# Nanobody mutations against a CARD domain-containing protein

The target is a CARD domain-containing protein from Percomorphaceae.

Target sequence: MDNAGHIYNFNMFFYVLLFQTAKFVDDNKAALFQRVSEVMAIVDKLGDMVHSETYSVILSKQTSQDQMRELFQRTLRSGGVVVKAAFYDILKKDHASLVKSLGKSCCC

Starting nanobody, numbered sequentially along the chain: EVQLVESGGGLVQAGGSLRLSCAASGFTFSNNLMGWYRQAPGKQRVVVASIFPDGSPHYSNSVKGRFTISRDNAKNTVYLQMNSLKPEDTAVYYCAKANDDATSIYAGAMDYWGQGTQVTVSS

All structures and outcomes described here are computed predictions, not experimental measurements.

## Step 1: F52H

With F52H in CDR2, predicted affinity falls, and the starting design remains the baseline, the best design so far. Phe52 rests against the target's Phe14, Tyr15 and Val82. The variant cannot be placed reliably, but histidine is plausibly too polar for this hydrophobic patch.

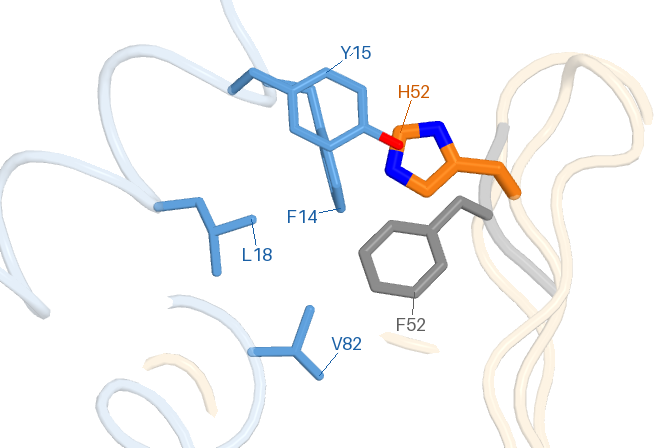
F52H overlaid on the baseline pose, with the old side chain gray, the new one orange, and target Phe14, Tyr15, Leu18 and Val82 blue. Only one of the repeated predictions is pictured each time, with dashes for its possible hydrogen bonds; a bond that most other predictions lack is treated as absent in the text.

## Step 2: G108D

G108D in CDR3 is predicted to weaken binding and is dropped. Gly108 only grazes target Lys93. Aspartate might in principle pair with that lysine, but its placement is uncertain, and the site may instead need glycine's small size or flexibility.

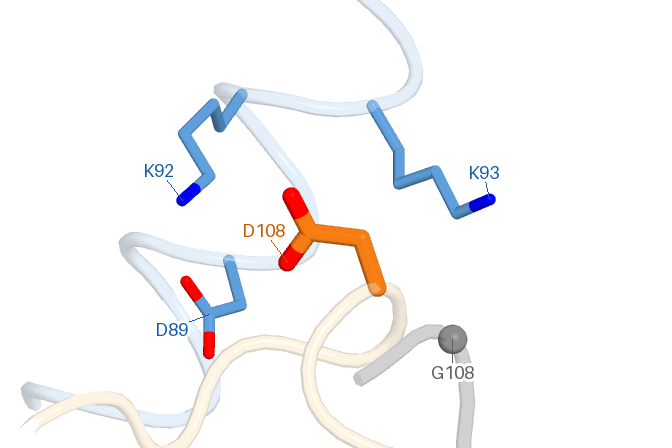
G108D overlaid on the baseline pose near target Asp89, Lys92 and Lys93.

## Step 3: Y106N

Computed binding goes down with Y106N in CDR3, so tyrosine stays. Tyr106 lies against the target's Ala86, Asp89 and Ile90. The variant has no dependable pose, though the shorter asparagine probably cannot cover the same helical surface.

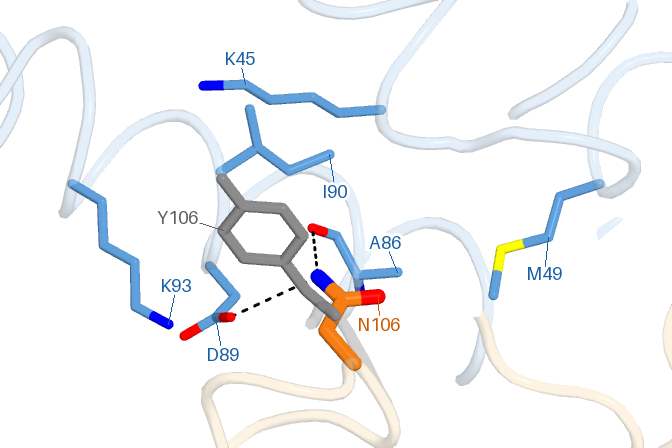
Y106N among target Lys45, Ala86, Asp89 and Ile90.

## Step 4: F52V

F52V in CDR2 lowers predicted affinity and is set aside. Valine is hydrophobic, but it likely lacks the reach that lets Phe52 span target Phe14, Tyr15 and Val82. How this variant docks is unresolved.

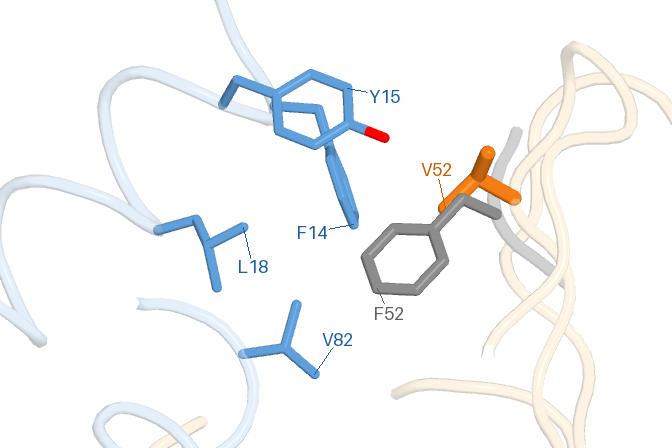
F52V overlaid on the baseline pose beside target Phe14, Tyr15, Leu18 and Val82.

## Step 5: S104V

S104V in CDR3 leaves computed binding about level and is not adopted. Ser104 touches the target's Ala85 and hydrogen-bonds to its Asp89. Valine has no hydroxyl for that bond, and the nanobody takes a different pose in which Val104 meets target Val82, Ala85 and Ala86. These nonpolar contacts may offset the lost bond.

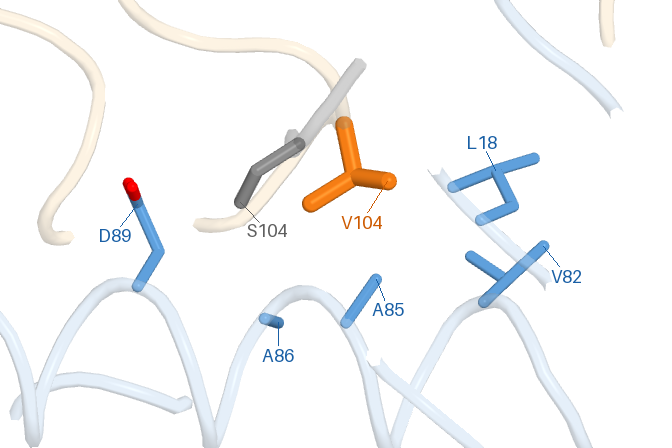
S104V with target Val82, Ala85, Ala86 and Asp89.

## Step 6: A102G/T103V

Predicted affinity rises with the CDR3 pair A102G/T103V, which becomes the baseline. Position 102 only brushes target Phe14, as either alanine or glycine. Val103 keeps threonine's contacts with target Phe14, Leu17 and Leu18, while the binder's Asn31 in CDR1 gains a contact with target Phe10.

Exchanging a hydroxyl for a methyl group at 103 plausibly suits these oily neighbours, and glycine may help the loop settle. Because the mutations arrive together, neither can be credited alone.

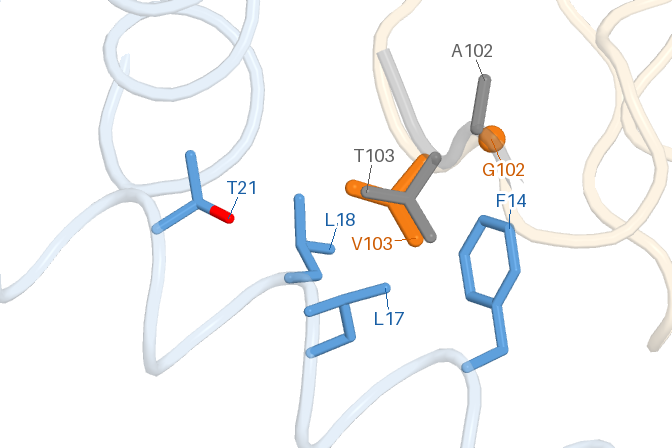
A102G/T103V beside target Phe14, Leu17, Leu18 and Thr21.

## Step 7: I105S

I105S in CDR3 is predicted to weaken binding greatly and is discarded. Ile105 bridges the target's Met49 and Val82, one in a loop and the other in a helix. No trustworthy pose emerges for the variant, but a small, polar serine would presumably leave this hydrophobic space unfilled.

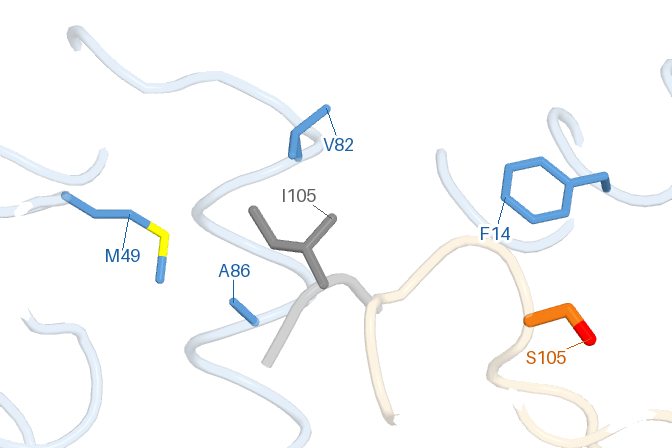
I105S overlaid on the baseline pose with target Phe14, Met49, Val82 and Ala86.

## Step 8: D54W/G102M

With D54W/G102M, computed binding goes down sharply, and the baseline stands. Asp54 in CDR2 touches and hydrogen-bonds to target Tyr15, while Gly102 in CDR3 skims target Phe14. Tryptophan removes the carboxylate that can accept that bond, and both mutations add bulk. Either could be responsible, and the variant's structure is too uncertain to tell.

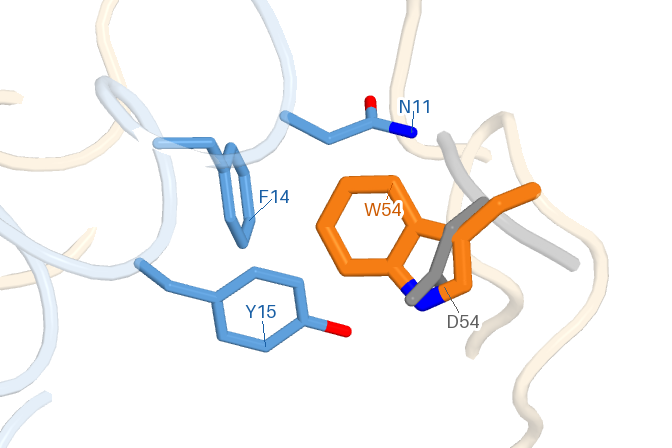
D54W overlaid on the baseline pose near target Asn11, Phe14 and Tyr15.

## Step 9: F52Y/A109H

Predicted affinity falls with F52Y/A109H, and neither mutation is kept. In CDR2, Tyr52 retains target Phe14 but trades Tyr15 and Val82 for Leu18. In CDR3, His109 contacts target Asp89 just as alanine does. The added hydroxyl may push the ring at 52 out of its preferred seat, although a cost from histidine cannot be excluded.

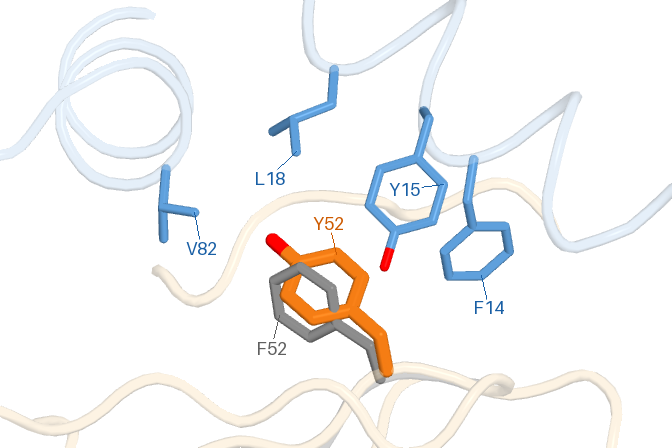
F52Y with target Phe14, Tyr15, Leu18 and Val82.

## Step 10: Y106F/A109R

The CDR3 pair Y106F/A109R brings a large fall in predicted affinity and is rejected. In the current baseline, Tyr106 contacts target Lys45, Ala86, Asp89 and Ile90, and Ala109 also sits against Asp89. Arginine could in principle form a salt bridge there, yet no benefit is apparent. Without a reliable pose or single mutants, arginine's bulk cannot be separated from the loss of tyrosine's hydroxyl.

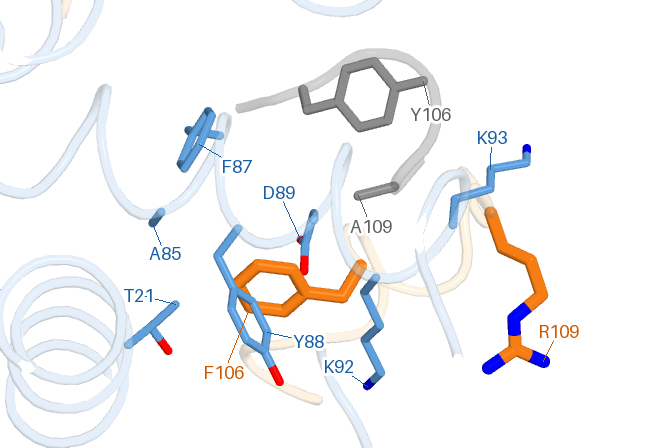
Y106F/A109R overlaid on the baseline pose near target Ala85, Tyr88, Asp89, Lys92 and Lys93.

## Step 11: S104T

Computed binding goes down steeply with S104T in CDR3, so serine is retained. Ser104 hydrogen-bonds to target Asp89, and threonine offers a hydroxyl too, but its pose is unresolved. Its branched side chain may fit this binding arrangement poorly, which would be consistent with the similarly shaped valine being tolerated in a different pose.

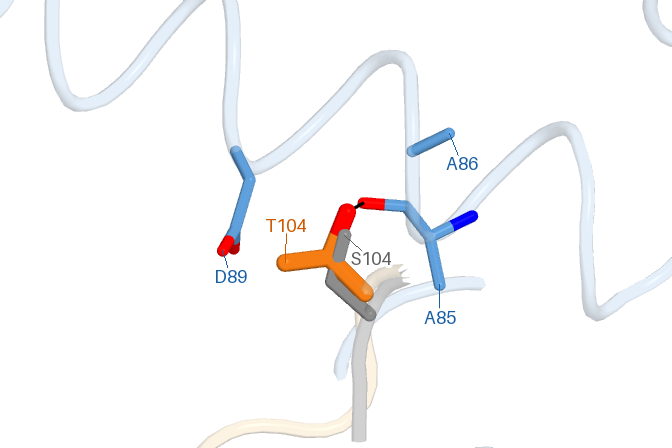
S104T beside target Ala85, Ala86 and Asp89.

## Step 12: Y106S

Y106S in CDR3 is predicted to weaken binding severely and is not carried forward. It removes the ring that lies across target Lys45, Ala86, Asp89 and Ile90. Although the variant's placement is uncertain, serine and asparagine together suggest that a small polar group cannot replace tyrosine's broad surface.

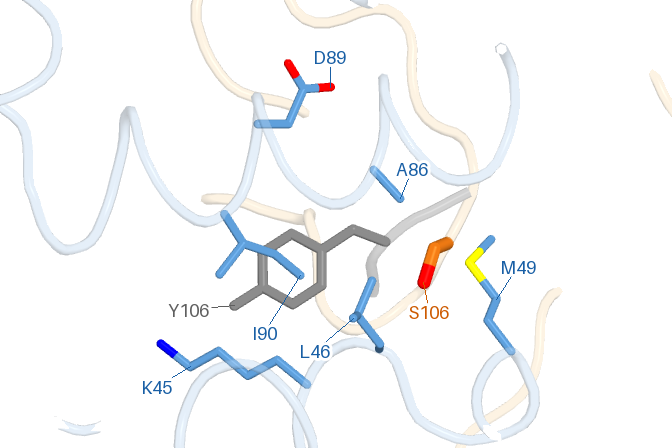
Y106S among target Lys45, Ala86, Asp89 and Ile90.

## Step 13: D101M

Computed binding goes up with D101M in CDR3, and the mutation joins A102G/T103V in the baseline. Asp101 scarcely reaches target Leu17, whereas Met101 settles against it. A flexible, nonpolar side chain probably suits this hydrophobic helix face better than a carboxylate, which is costly to withdraw from water.

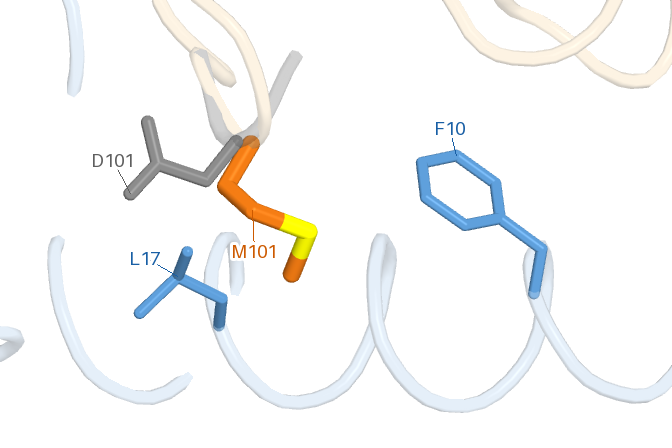
D101M with target Phe10 and Leu17.

## Step 14: S104A

With S104A in CDR3, predicted affinity falls sharply, and the baseline is unchanged. Alanine lacks the hydroxyl that bonds to target Asp89, and the variant yields no convincing pose. That bond probably matters in this arrangement. Valine also lacks the hydroxyl, but on the starting design it finds alternative contacts that alanine may be too small to make.

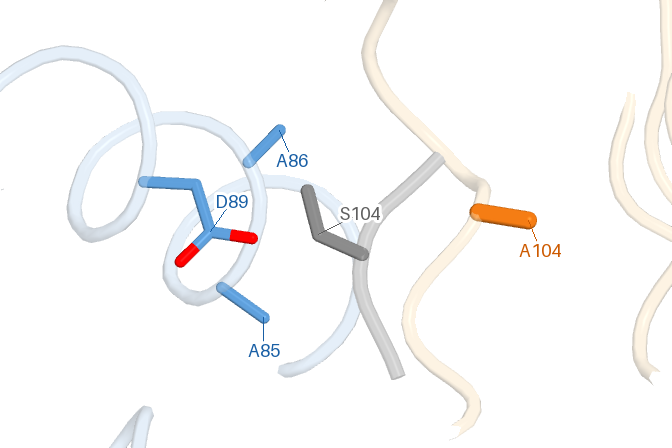
S104A overlaid on the baseline pose beside target Ala85, Ala86 and Asp89.

## Step 15: F52I

F52I in CDR2 is predicted to weaken binding, so phenylalanine stays. Ile52 still touches target Phe14 and Tyr15 but loses Val82. Taken with histidine, valine and tyrosine, this suggests that the site prefers a large, flat and wholly nonpolar ring.

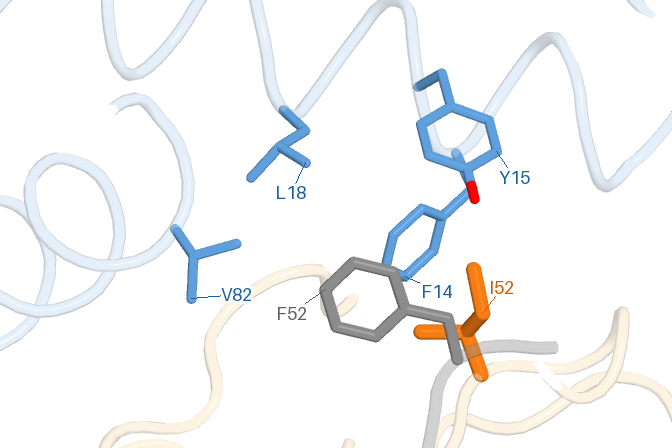
F52I with target Phe14, Tyr15, Leu18 and Val82.

## Step 16: V103W

V103W in CDR3 sends computed binding far down and is dropped. Trp103 keeps valine's contacts with target Phe14, Leu17 and Leu18 and extends to Thr21, Ala85, Tyr88 and Asp89. Elsewhere, the binder's Val46 gains a contact with target Gly47, while its Ala109 loses target Asp89.

The wider contact does not itself explain the loss. The bulky indole may crowd the site and disturb the loop around target Asp89, so touching more residues need not mean a better fit.

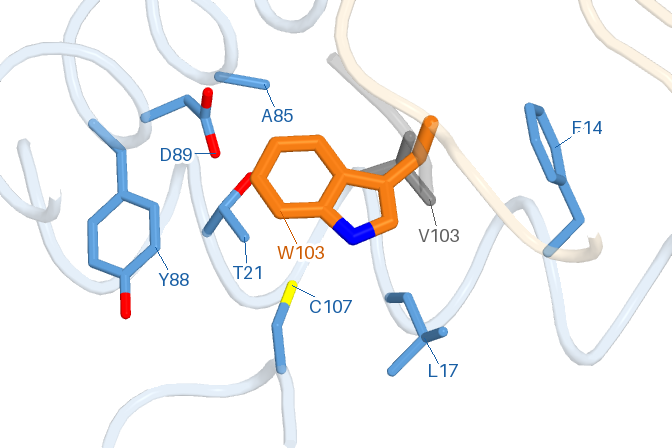
V103W among target Phe14, Leu17, Thr21, Ala85, Tyr88 and Asp89.

## Step 17: P53V/H58R

Predicted affinity falls greatly with the CDR2 pair P53V/H58R, which is set aside. In the baseline, Pro53 lies against target Phe10 and Phe14, and His58 against target Val82. Losing proline may loosen the loop, and arginine would bring a charge to a nonpolar surface. The variant cannot be positioned with confidence, and neither effect is isolated.

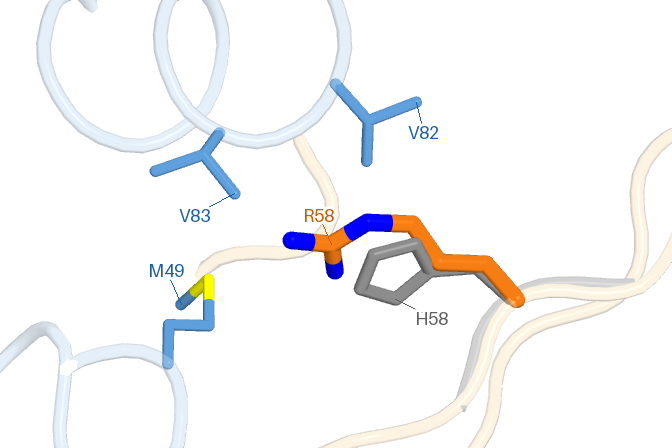
H58R overlaid on the baseline pose near target Met49, Val82 and Val83.

## Step 18: H58W

H58W in CDR2 is predicted to strengthen binding and enters the baseline. Where His58 contacts only target Val82, Trp58 reaches Met49 as well. The binder's framework residue Asn61 also gains a hydrogen bond to target His51. The larger ring plausibly covers more of the hydrophobic patch that the binder's Ile105 already touches.

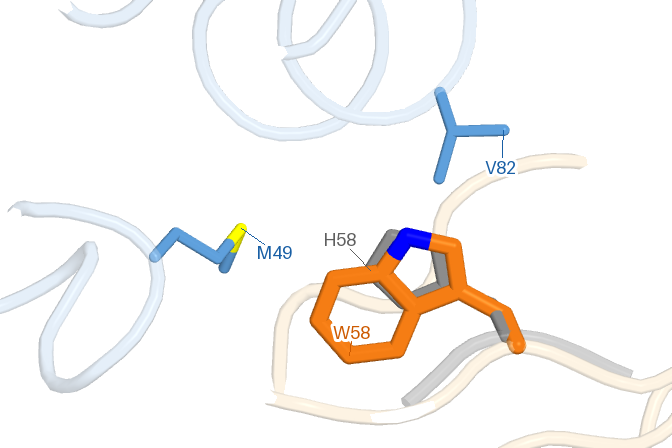
H58W with target Met49 and Val82.

## A102G/T103V/D101M/H58W

The best design overall carries A102G/T103V/D101M/H58W. Its predicted affinity is far above that of the starting nanobody, and its interface is modelled with confidence.

Final sequence: EVQLVESGGGLVQAGGSLRLSCAASGFTFSNNLMGWYRQAPGKQRVVVASIFPDGSPWYSNSVKGRFTISRDNAKNTVYLQMNSLKPEDTAVYYCAKANDMGVSIYAGAMDYWGQGTQVTVSS

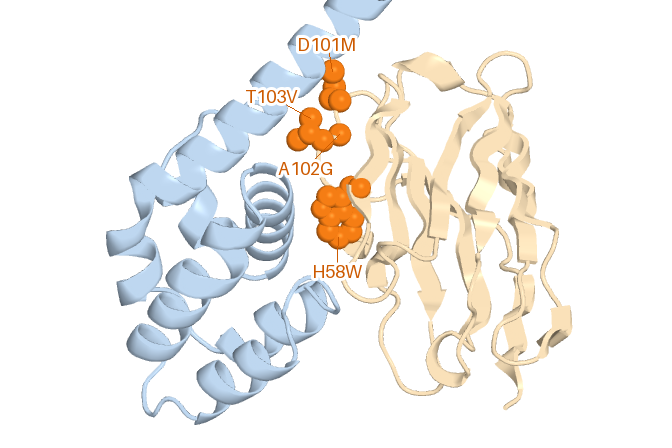
The final complex, with the target pale blue, the binder pale orange and the side chains that differ from the start as orange spheres.

## What this target wants from a binder

The predictions favor well-fitted nonpolar side chains on two target patches. On the helical face from Phe10 to Leu18, they favor the binder's Phe52, a compact residue such as valine at 103, and methionine over aspartate at 101. In the final model, Met101 contacts target Phe13 rather than Leu17, and the binder's Asn31, Leu33 and Pro53 help cover the same face. On the patch formed by target Met49 and Val82, they favor isoleucine at 105 and tryptophan at 58.

Around target Asp89, the preferred binder residues are Ser104, with its hydrogen bond, and Tyr106, with its broad ring. Further modelled hydrogen bonds join binder Asp54 to target Tyr15, the backbone of binder Gly108 to target Lys93, and framework Ser60, Asn61 and Ser62 to target Asp48, though their separate contributions are not established.

The predictions argue against small polar residues at 105 or 106, the tested replacements for Phe52, threonine or alanine at 104, and aspartate at 108. D54W/G102M, Y106F/A109R and P53V/H58R are disfavored as pairs. Added bulk appears useful only where there is room for it: tryptophan raises predicted affinity at 58 and lowers it sharply at 103.